Side-chain swaps in a minibinder against a bacterial Rieske subunit

The target is the Rieske iron-sulfur subunit of a bacterial cytochrome bc1 complex.

Target sequence: MPERPTTPSAPSRRTVLGLAGAGSTAALTACAADAPPSTGGGPAPAASGPVDAGALEDLPVGSAVKFDRDDVQAVVSRPDPDTVVAFSPVCPHQGCMVAPQEELYVCPCHSSQFDLTTGEVLAGPAESGLEPYPASVADGRILLG

Starting binder sequence: SRQNMFVPFYIRFLRAVRRRAGRPLGAKRKRTILRRARELFDKYLRGASEEDFERDVDEVVREIA

Structure prediction before any mutation:
């Protein structure tokens, strides 16, 4: 039987996939994907939506940064090239704000120490870990919220 | 305190595992490494050797492979 000729054809067109509609697919998986996108040429930068916390490329793998802007407070680490993980910086001991220091988040008030990736407490007096905070990567940007 | 001694051990252990795994470590692997470090730490408080350390690191690298 004849092959489907190559549909050459056809296809062409397509790019059927319509990638045009979206930067990377990863961007489309962002929660705000309801913006066809993505159109979102003027995304909702409203303070109530996800906040752009900066370029992923500016956060080295294995490192972390504190973000405190636009009514969002978070600490963010990059454990893998394509992944960020964020937590509330609020120390569960007495509510002081932790900050990154090498491989740790450290509370300045009583020196509780937490793992950058898991948020688990490594040294007290805090007895529980940091609360997770929603974070994602879209179009090379770190999104919080 | 004991926790203050744990953190330097954990960081040293984590770095050794990361170096031998040869790749960045995501949350699941990091959680495993932390759990194993907690289980092993008393041995190091009691004076485990460098040979013990290398063996424990190798074991964890295999566990997270």
């Amino acid at each position: 039987m004849p092959e489907r000729p190559t549909t050459p054809s056809a296809p062409s067109r397509r790019t059927v996939l319509g990638l045009a509609g979206a930067g990377s697919t990863a961007a489309l998986t962002a929660c705000a994907a309801d913006a066809p996108p993505s159109t979102g040429g003027g995304p909702a930068p409203a303070a109530s939506g996800p906040v752009d916390a900066g370029a992923l490329e500016d956060l080295p793998v294995g490192s972390a940064v504190k973000f405190d802007r636009d009514d969002v407070q978070a600490v963010v680490s990059r454990p893998d090239p394509d992944t960020v993980v964020a937590f509330s910086p609020v120390c569960p001991h007495q509510g002081c704000m932790v900050a990154p220091q090498e491989e740790l988040y450290v509370c300045p008030c009583h020196s509780s120490q937490f793992d950058l990736t898991t948020g688990e407490v490594l040294a007290g007096p805090a007895e529980s870990g940091l609360e997770p905070y929603p974070a994602s990567v879209a179009d090379g940007r770190i999104l919080l919220g | 305190s004991r926790q203050n001694m744990f953190v330097p051990f954990y960081i040293r252990f984590l770095r050794a595992v990361r170096r031998r795994a040869g790749r960045p470590l995501g949350a699941k692997r990091k959680r495993t490494i932390l759990r194993r470090a907690r289980e092993l730490f008393d041995k190091y408080l009691r004076g485990a050797s460098e040979e013990d350390f290398e063996r424990d690191v190798d074991e964890v690298v295999r566990e997270i492979a």

Every structure and every effect on binding described here is computed rather than measured.

The first round combines I11F and P24V. The binder's Ile11, in helix 1, rests against target Glu103 and Leu104, while its Pro24, in the loop between helices 1 and 2, meets target Val61 and Pro81. The variant ranks worse, and the starting design is kept. The prediction yields no reliable placement on the target. A bulky ring at position 11 or a loop loosened by losing proline could be responsible.

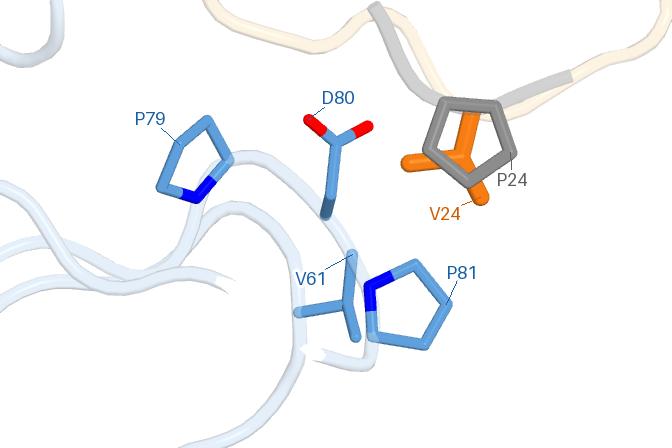
Close-up of P24V near target Val61, Pro79, Asp80 and Pro81, with the old side chain gray, the new one orange and target residues blue. Dashes in these pictures mark polar contacts in a single prediction; the text follows the consensus of the predictions, so the two can differ.

Round two pairs R15N with K30N. The binder's Arg15, in helix 1, forms salt bridges with target Glu102 and Glu103. Its Lys30, in helix 2, forms one with target Asp115 and hydrogen-bonds to Thr117. Predicted binding is reduced, and both swaps are dropped. The binding mode becomes uncertain, plausibly because short, neutral asparagine cannot replace a long, positive side chain opposite these acids, though neither swap is tested alone.

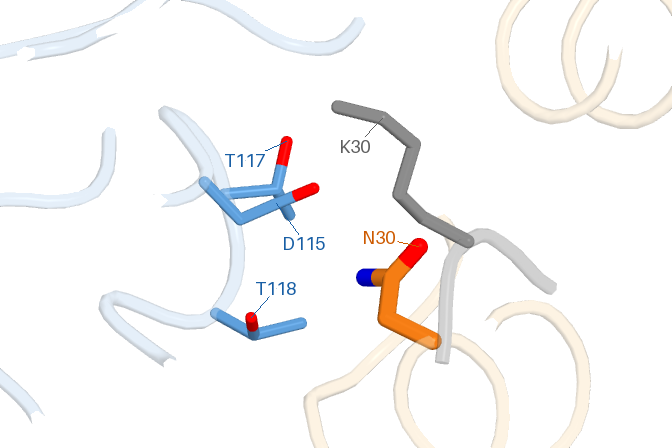
Close-up of K30N with target Asp115, Thr117 and Thr118.

Next comes G26N, at a binder loop glycine that only grazes target Pro79, Asp80 and Thr117. The modelled interface improves, and this becomes the best design so far. Asn26 lies against target Asp80, so the gain probably comes from placing a small polar side chain where glycine offers none.

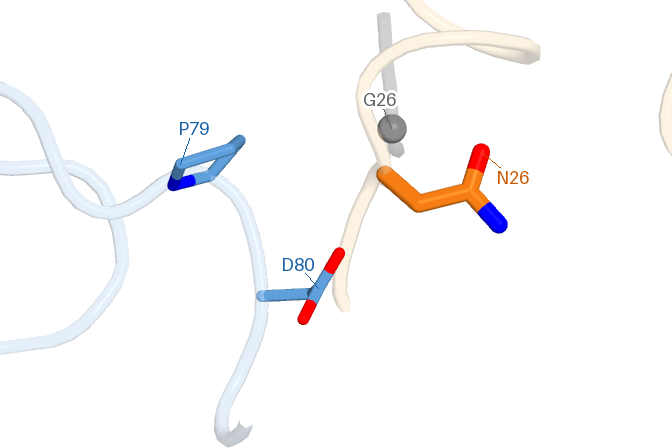
Close-up of G26N with target Pro79 and Asp80.

The fourth round makes N26L and K30R, replacing the binder asparagine beside target Asp80 and the lysine that engages target Asp115 and Thr117. The pair underperforms in silico and is discarded. Arg30 preserves the salt bridge and hydrogen bond and also reaches target Thr118, whereas Leu26 almost loses touch with Asp80. A hydrophobic residue beside that acid is the more obvious suspect, but the larger arginine may contribute.

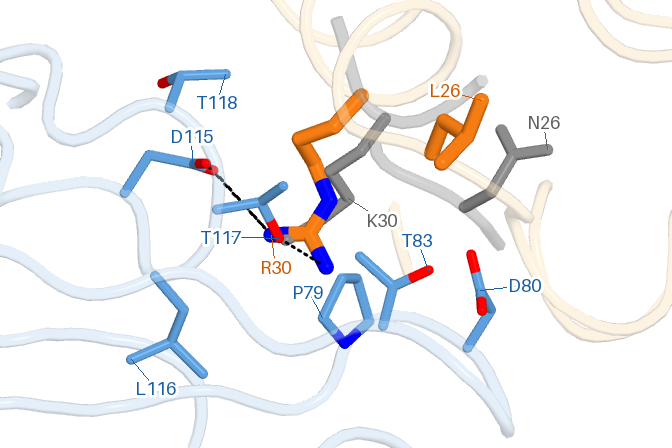
Close-up of K30R and N26L, with target residues including Asp80, Asp115, Thr117 and Thr118.

In round five, I11M alters the helix 1 isoleucine that contacts target Glu103 and Leu104. It is predicted to be very damaging, so Ile11 stays. Met11 retains only Leu104, and the losses spread: binder Val7 leaves target Leu104 and Gln113, and binder Arg15 loses its salt bridge to Glu102. The compact, branched shape of isoleucine seems to seat this helix in a way that flexible methionine, and perhaps the earlier phenylalanine, cannot.

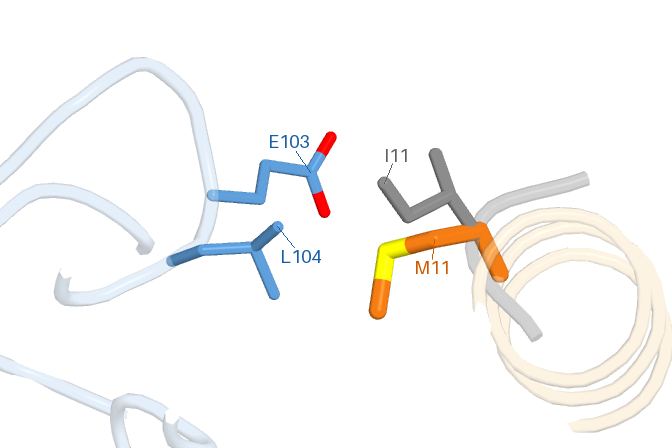
Close-up of I11M with target Glu103 and Leu104.

Round six tests F6V, at a helix 1 phenylalanine of the binder that makes only slight contact with target Leu122. The variant ranks far worse and is set aside. Val6 has no consistent target contact, and the binder sits differently on the target. So marginal a contact does not explain the loss, although the aromatic ring might support the binder's own fold.

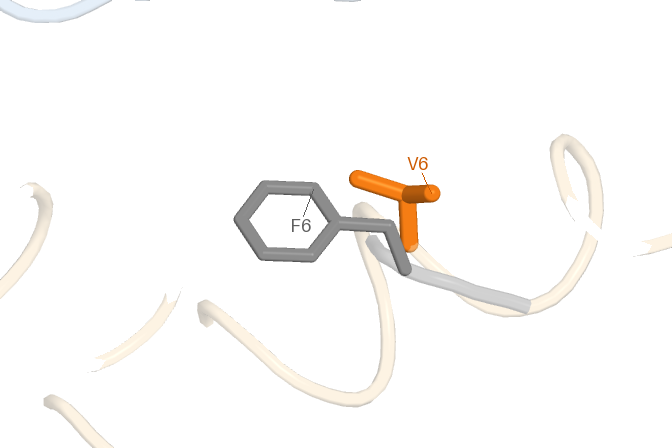
Close-up of F6V, with the earlier binder laid onto the variant's pose and no target residue near enough to draw.

P24M and A27N arrive together in round seven. The binder's Pro24 now contacts target Val61, Asp80 and Pro81, and its Ala27, in helix 2, brushes target Pro79, Asp80 and Thr117. The modelled interface deteriorates sharply, and neither swap is kept. No dependable arrangement of the two proteins emerges. Removing proline may again disturb the loop, but a contribution from Asn27 cannot be excluded.

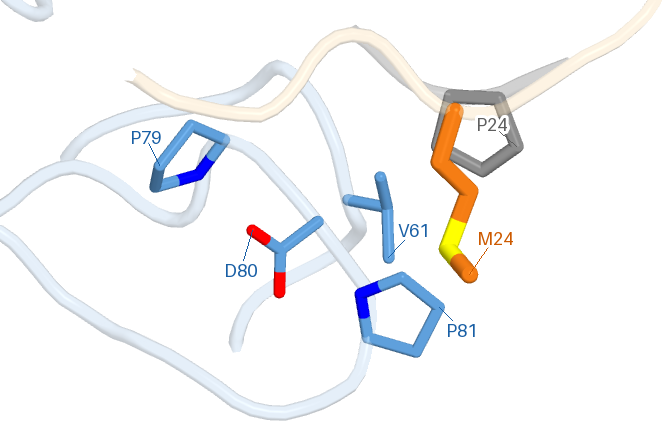
Close-up of P24M, with the variant laid onto the earlier design's pose, near target Val61, Pro79, Asp80 and Pro81.

The eighth round is L14I, an exchange of isomers in helix 1, where the binder's Leu14 leans on target Glu103. Predicted binding is reduced, and leucine remains. Ile14 makes no stable contact with the target. Isoleucine branches closer to the backbone, which probably puts its bulk out of reach of the glutamate.

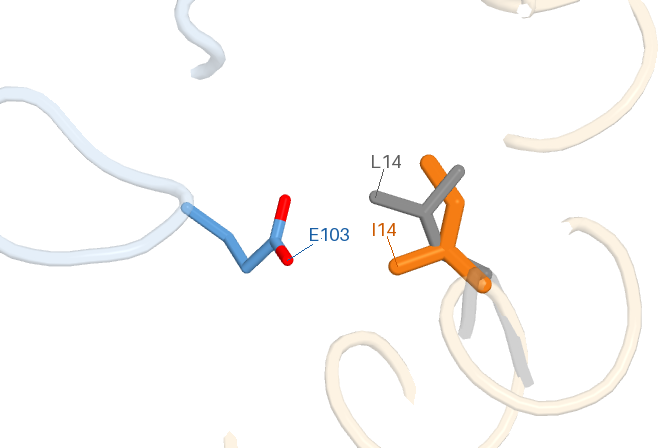
Close-up of L14I with target Glu103.

Round nine applies P24I alone to the binder proline that meets target Val61, Asp80 and Pro81. This variant underperforms badly in silico and is dropped. Its position on the target cannot be modelled with confidence. Isoleucine offers ample hydrophobic surface, so the missing property is more likely the proline ring and the restraint it places on the loop backbone.

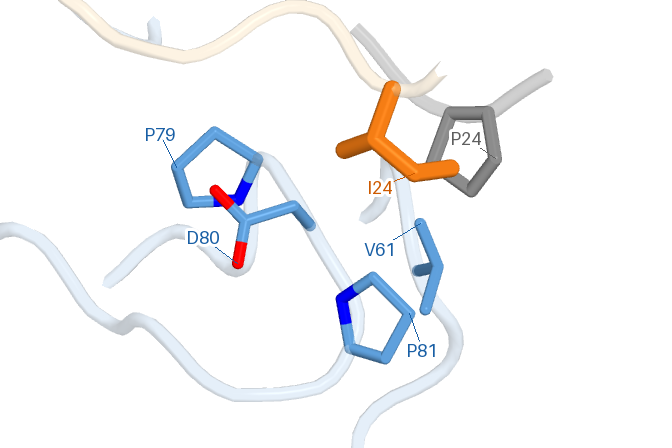
Close-up of P24I near target Val61, Pro79, Asp80 and Pro81.

In round ten, R18M replaces the helix 1 arginine of the binder that forms a salt bridge with target Glu103. Predicted binding is greatly reduced, so Arg18 is retained. The variant finds no convincing binding mode. Methionine keeps much of arginine's length but none of its charge, which suggests that pairing with the glutamate is what matters here.

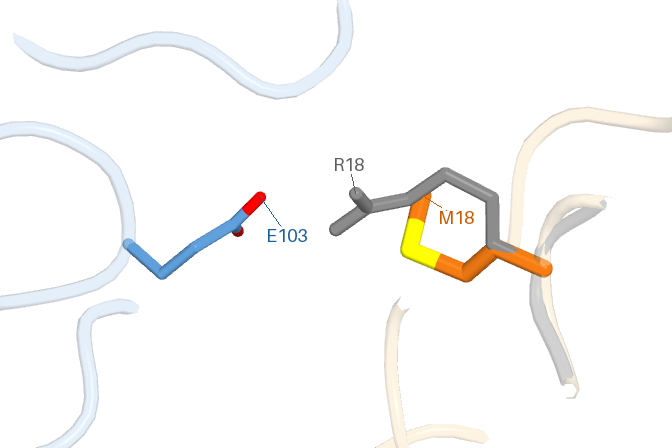
Close-up of R18M, with the variant laid onto the earlier design's pose, beside target Glu103.

Round eleven joins P8N to A27L. The binder's Pro8, in helix 1, has no regular target contact, and its Ala27 just skims target Pro79, Asp80 and Thr117. The combination is predicted to be advantageous and becomes the best design so far. Asn8 also stays clear of the target, while Leu27 settles against target Thr117 and Thr118. Elsewhere, binder Tyr10 gains packing with target Asp115, and binder Arg31 largely withdraws from Thr118. Leucine may suit the threonines' methyl groups, and removing a proline may steady helix 1, but the two effects cannot be separated.

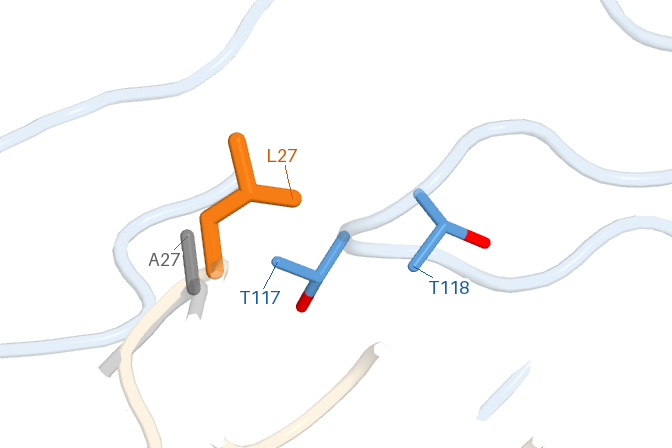
Close-up of A27L with target Thr117 and Thr118.

The twelfth round, L34N, changes the helix 2 leucine of the binder that lies against target Glu120 and Leu122. It ranks far worse and is not carried forward. The model no longer places the binder reliably. A shorter, polar amide is probably a poor partner for Leu122 and the aliphatic part of Glu120.

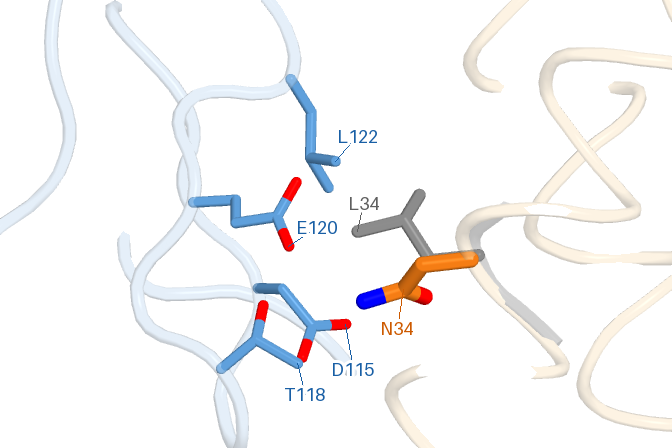
Close-up of L34N, with the variant laid onto the earlier design's pose, near target Asp115, Thr118, Glu120 and Leu122.

P24K follows in round thirteen, at which point the binder's Pro24 contacts target Asp80 and Pro81. The swap is predicted to be severely damaging, and proline stays. Lys24 makes only a glancing contact with Asp80 and forms no salt bridge. Together with the valine, methionine and isoleucine variants, this suggests that neither charge nor hydrophobic bulk substitutes for the shape of proline.

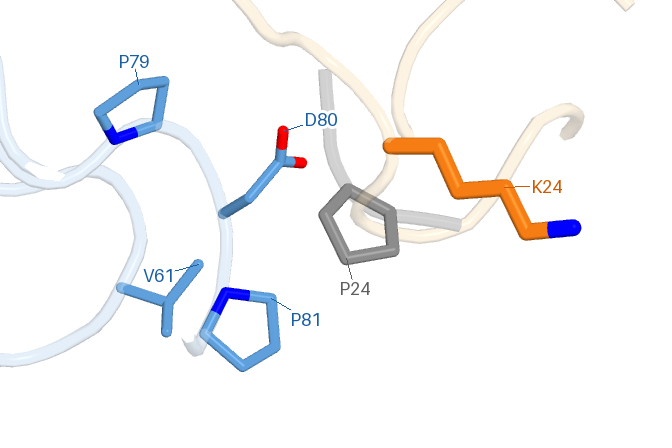
Close-up of P24K near target Val61, Pro79, Asp80 and Pro81.

Round fourteen makes R38K in helix 2. The binder's Arg38 now forms a salt bridge with target Glu120 as well as a hydrogen bond to the backbone of Val121. The modelled interface deteriorates, so arginine is kept. Lys38 maintains the salt bridge but loses the backbone bond. Arginine's broad guanidinium group can apparently serve both partners at once, which lysine's amino group does not.

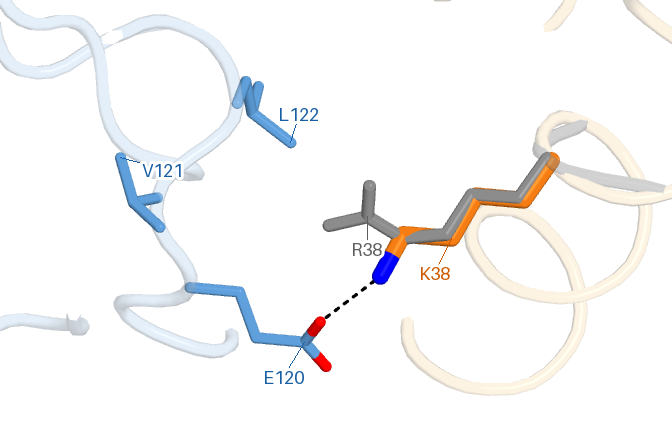
Close-up of R38K with target Glu120, Val121 and Leu122.

In round fifteen, R31L replaces a helix 2 arginine of the binder that has only a faint contact with target Thr118. Predicted binding is much reduced, and the swap is discarded. Leu31 actually fits more closely against Thr118, although binder Leu14 loses target Glu103. These contacts do not readily explain so large a drop. Removing a positive charge near an acidic surface is one possible cause.

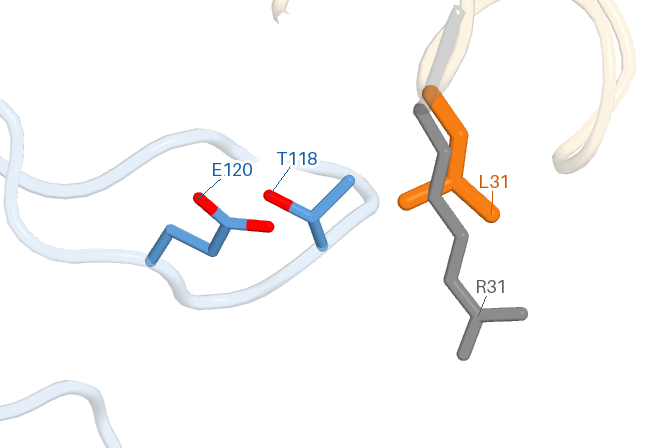
Close-up of R31L with target Thr118 and Glu120.

Round sixteen combines N26S and L27A. In the best design so far, binder Asn26 lightly touches target Pro79, Asp80 and Thr117, and binder Leu27 covers target Thr117 and Thr118. The variant ranks worse, and both residues stay as they were. Ser26 makes the same light contacts, but Ala27 merely grazes the threonines and Pro79. Binder Arg31 returns to Thr118, and binder Leu14 loses target Glu103. The result is consistent with a useful role for Leu27, without isolating it.

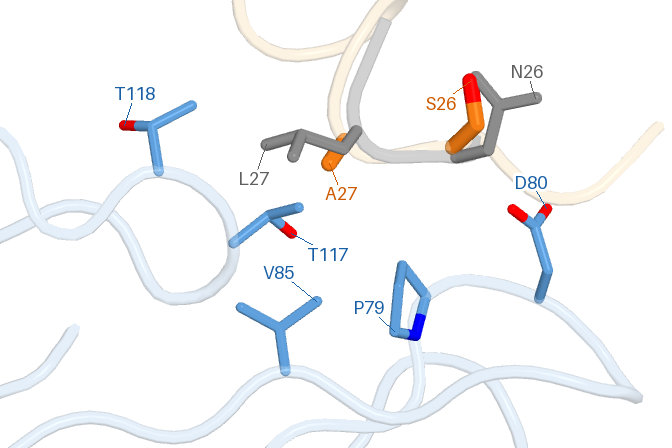
Close-up of L27A and N26S, with target residues including Pro79, Asp80, Thr117 and Thr118.

Round seventeen tests L25I, at a binder loop leucine in slight contact with target Pro79. The variant outperforms the best design so far in silico and is adopted. Ile25 is just as peripheral, but binder Lys30 now nestles against target Asp115 and Thr118. The benefit is probably indirect, with the branched side chain adjusting the loop and the start of helix 2.

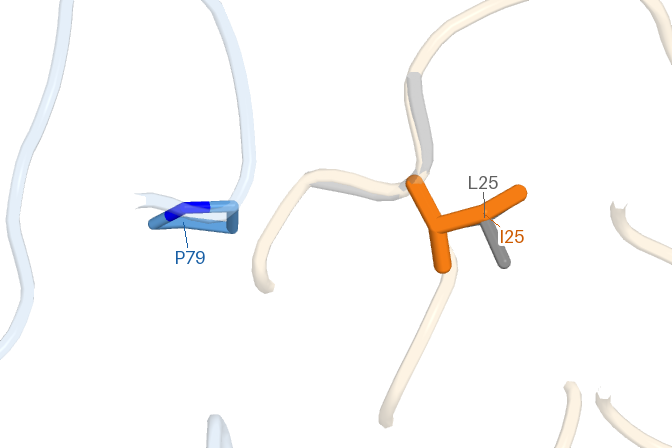
Close-up of L25I with target Pro79.

The best design overall carries P8N, L25I, G26N and A27L. It ranks far better than the starting design, and its interface is predicted with confidence.

Final binder sequence: SRQNMFVNFYIRFLRAVRRRAGRPINLKRKRTILRRARELFDKYLRGASEEDFERDVDEVVREIA

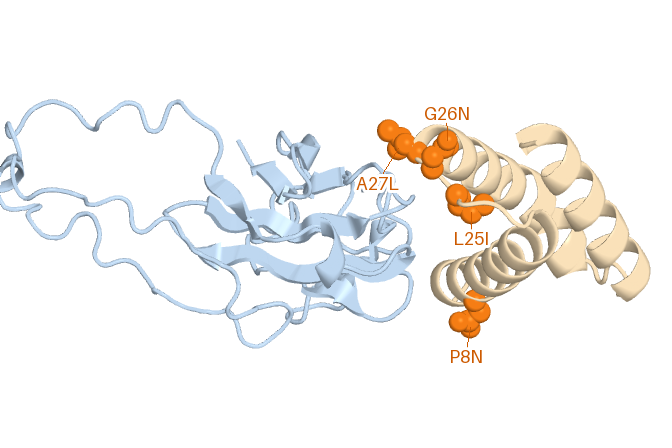
The whole final complex, with the target pale blue, the binder pale orange and the side chains that differ from the start shown as orange spheres.

Against this target, the predictions favor hydrophobic contacts around Leu104 and Leu122, bordered by positive side chains that meet the target's acids. On the binder, Ile11 and Leu14 fit best in their original shapes, and Leu34 supplies a nonpolar partner for target Leu122. Binder Arg15 and Arg18 pair with target Glu103, with Arg15 also reaching Glu102. Binder Lys30 pairs with target Asp115, and Arg38 links target Glu120 to the Val121 backbone. The binder's Gln3, Val7 and Tyr10 also engage the target, at Ala123 and Gly124, at Leu104, Gln113 and Leu122, and at Asp115 and Leu122 respectively, but are never varied.

Around the binder's loop, the predictions favor proline at 24, isoleucine at 25 and asparagine at 26, and probably leucine at 27 over the target's threonines. They disfavor replacing Pro24, neutralizing the interface charges, making position 34 polar and exchanging Arg38 for lysine. Slight contact does not mean a position is free to change, since replacing binder Phe6 with valine or Arg31 with leucine greatly reduces predicted binding.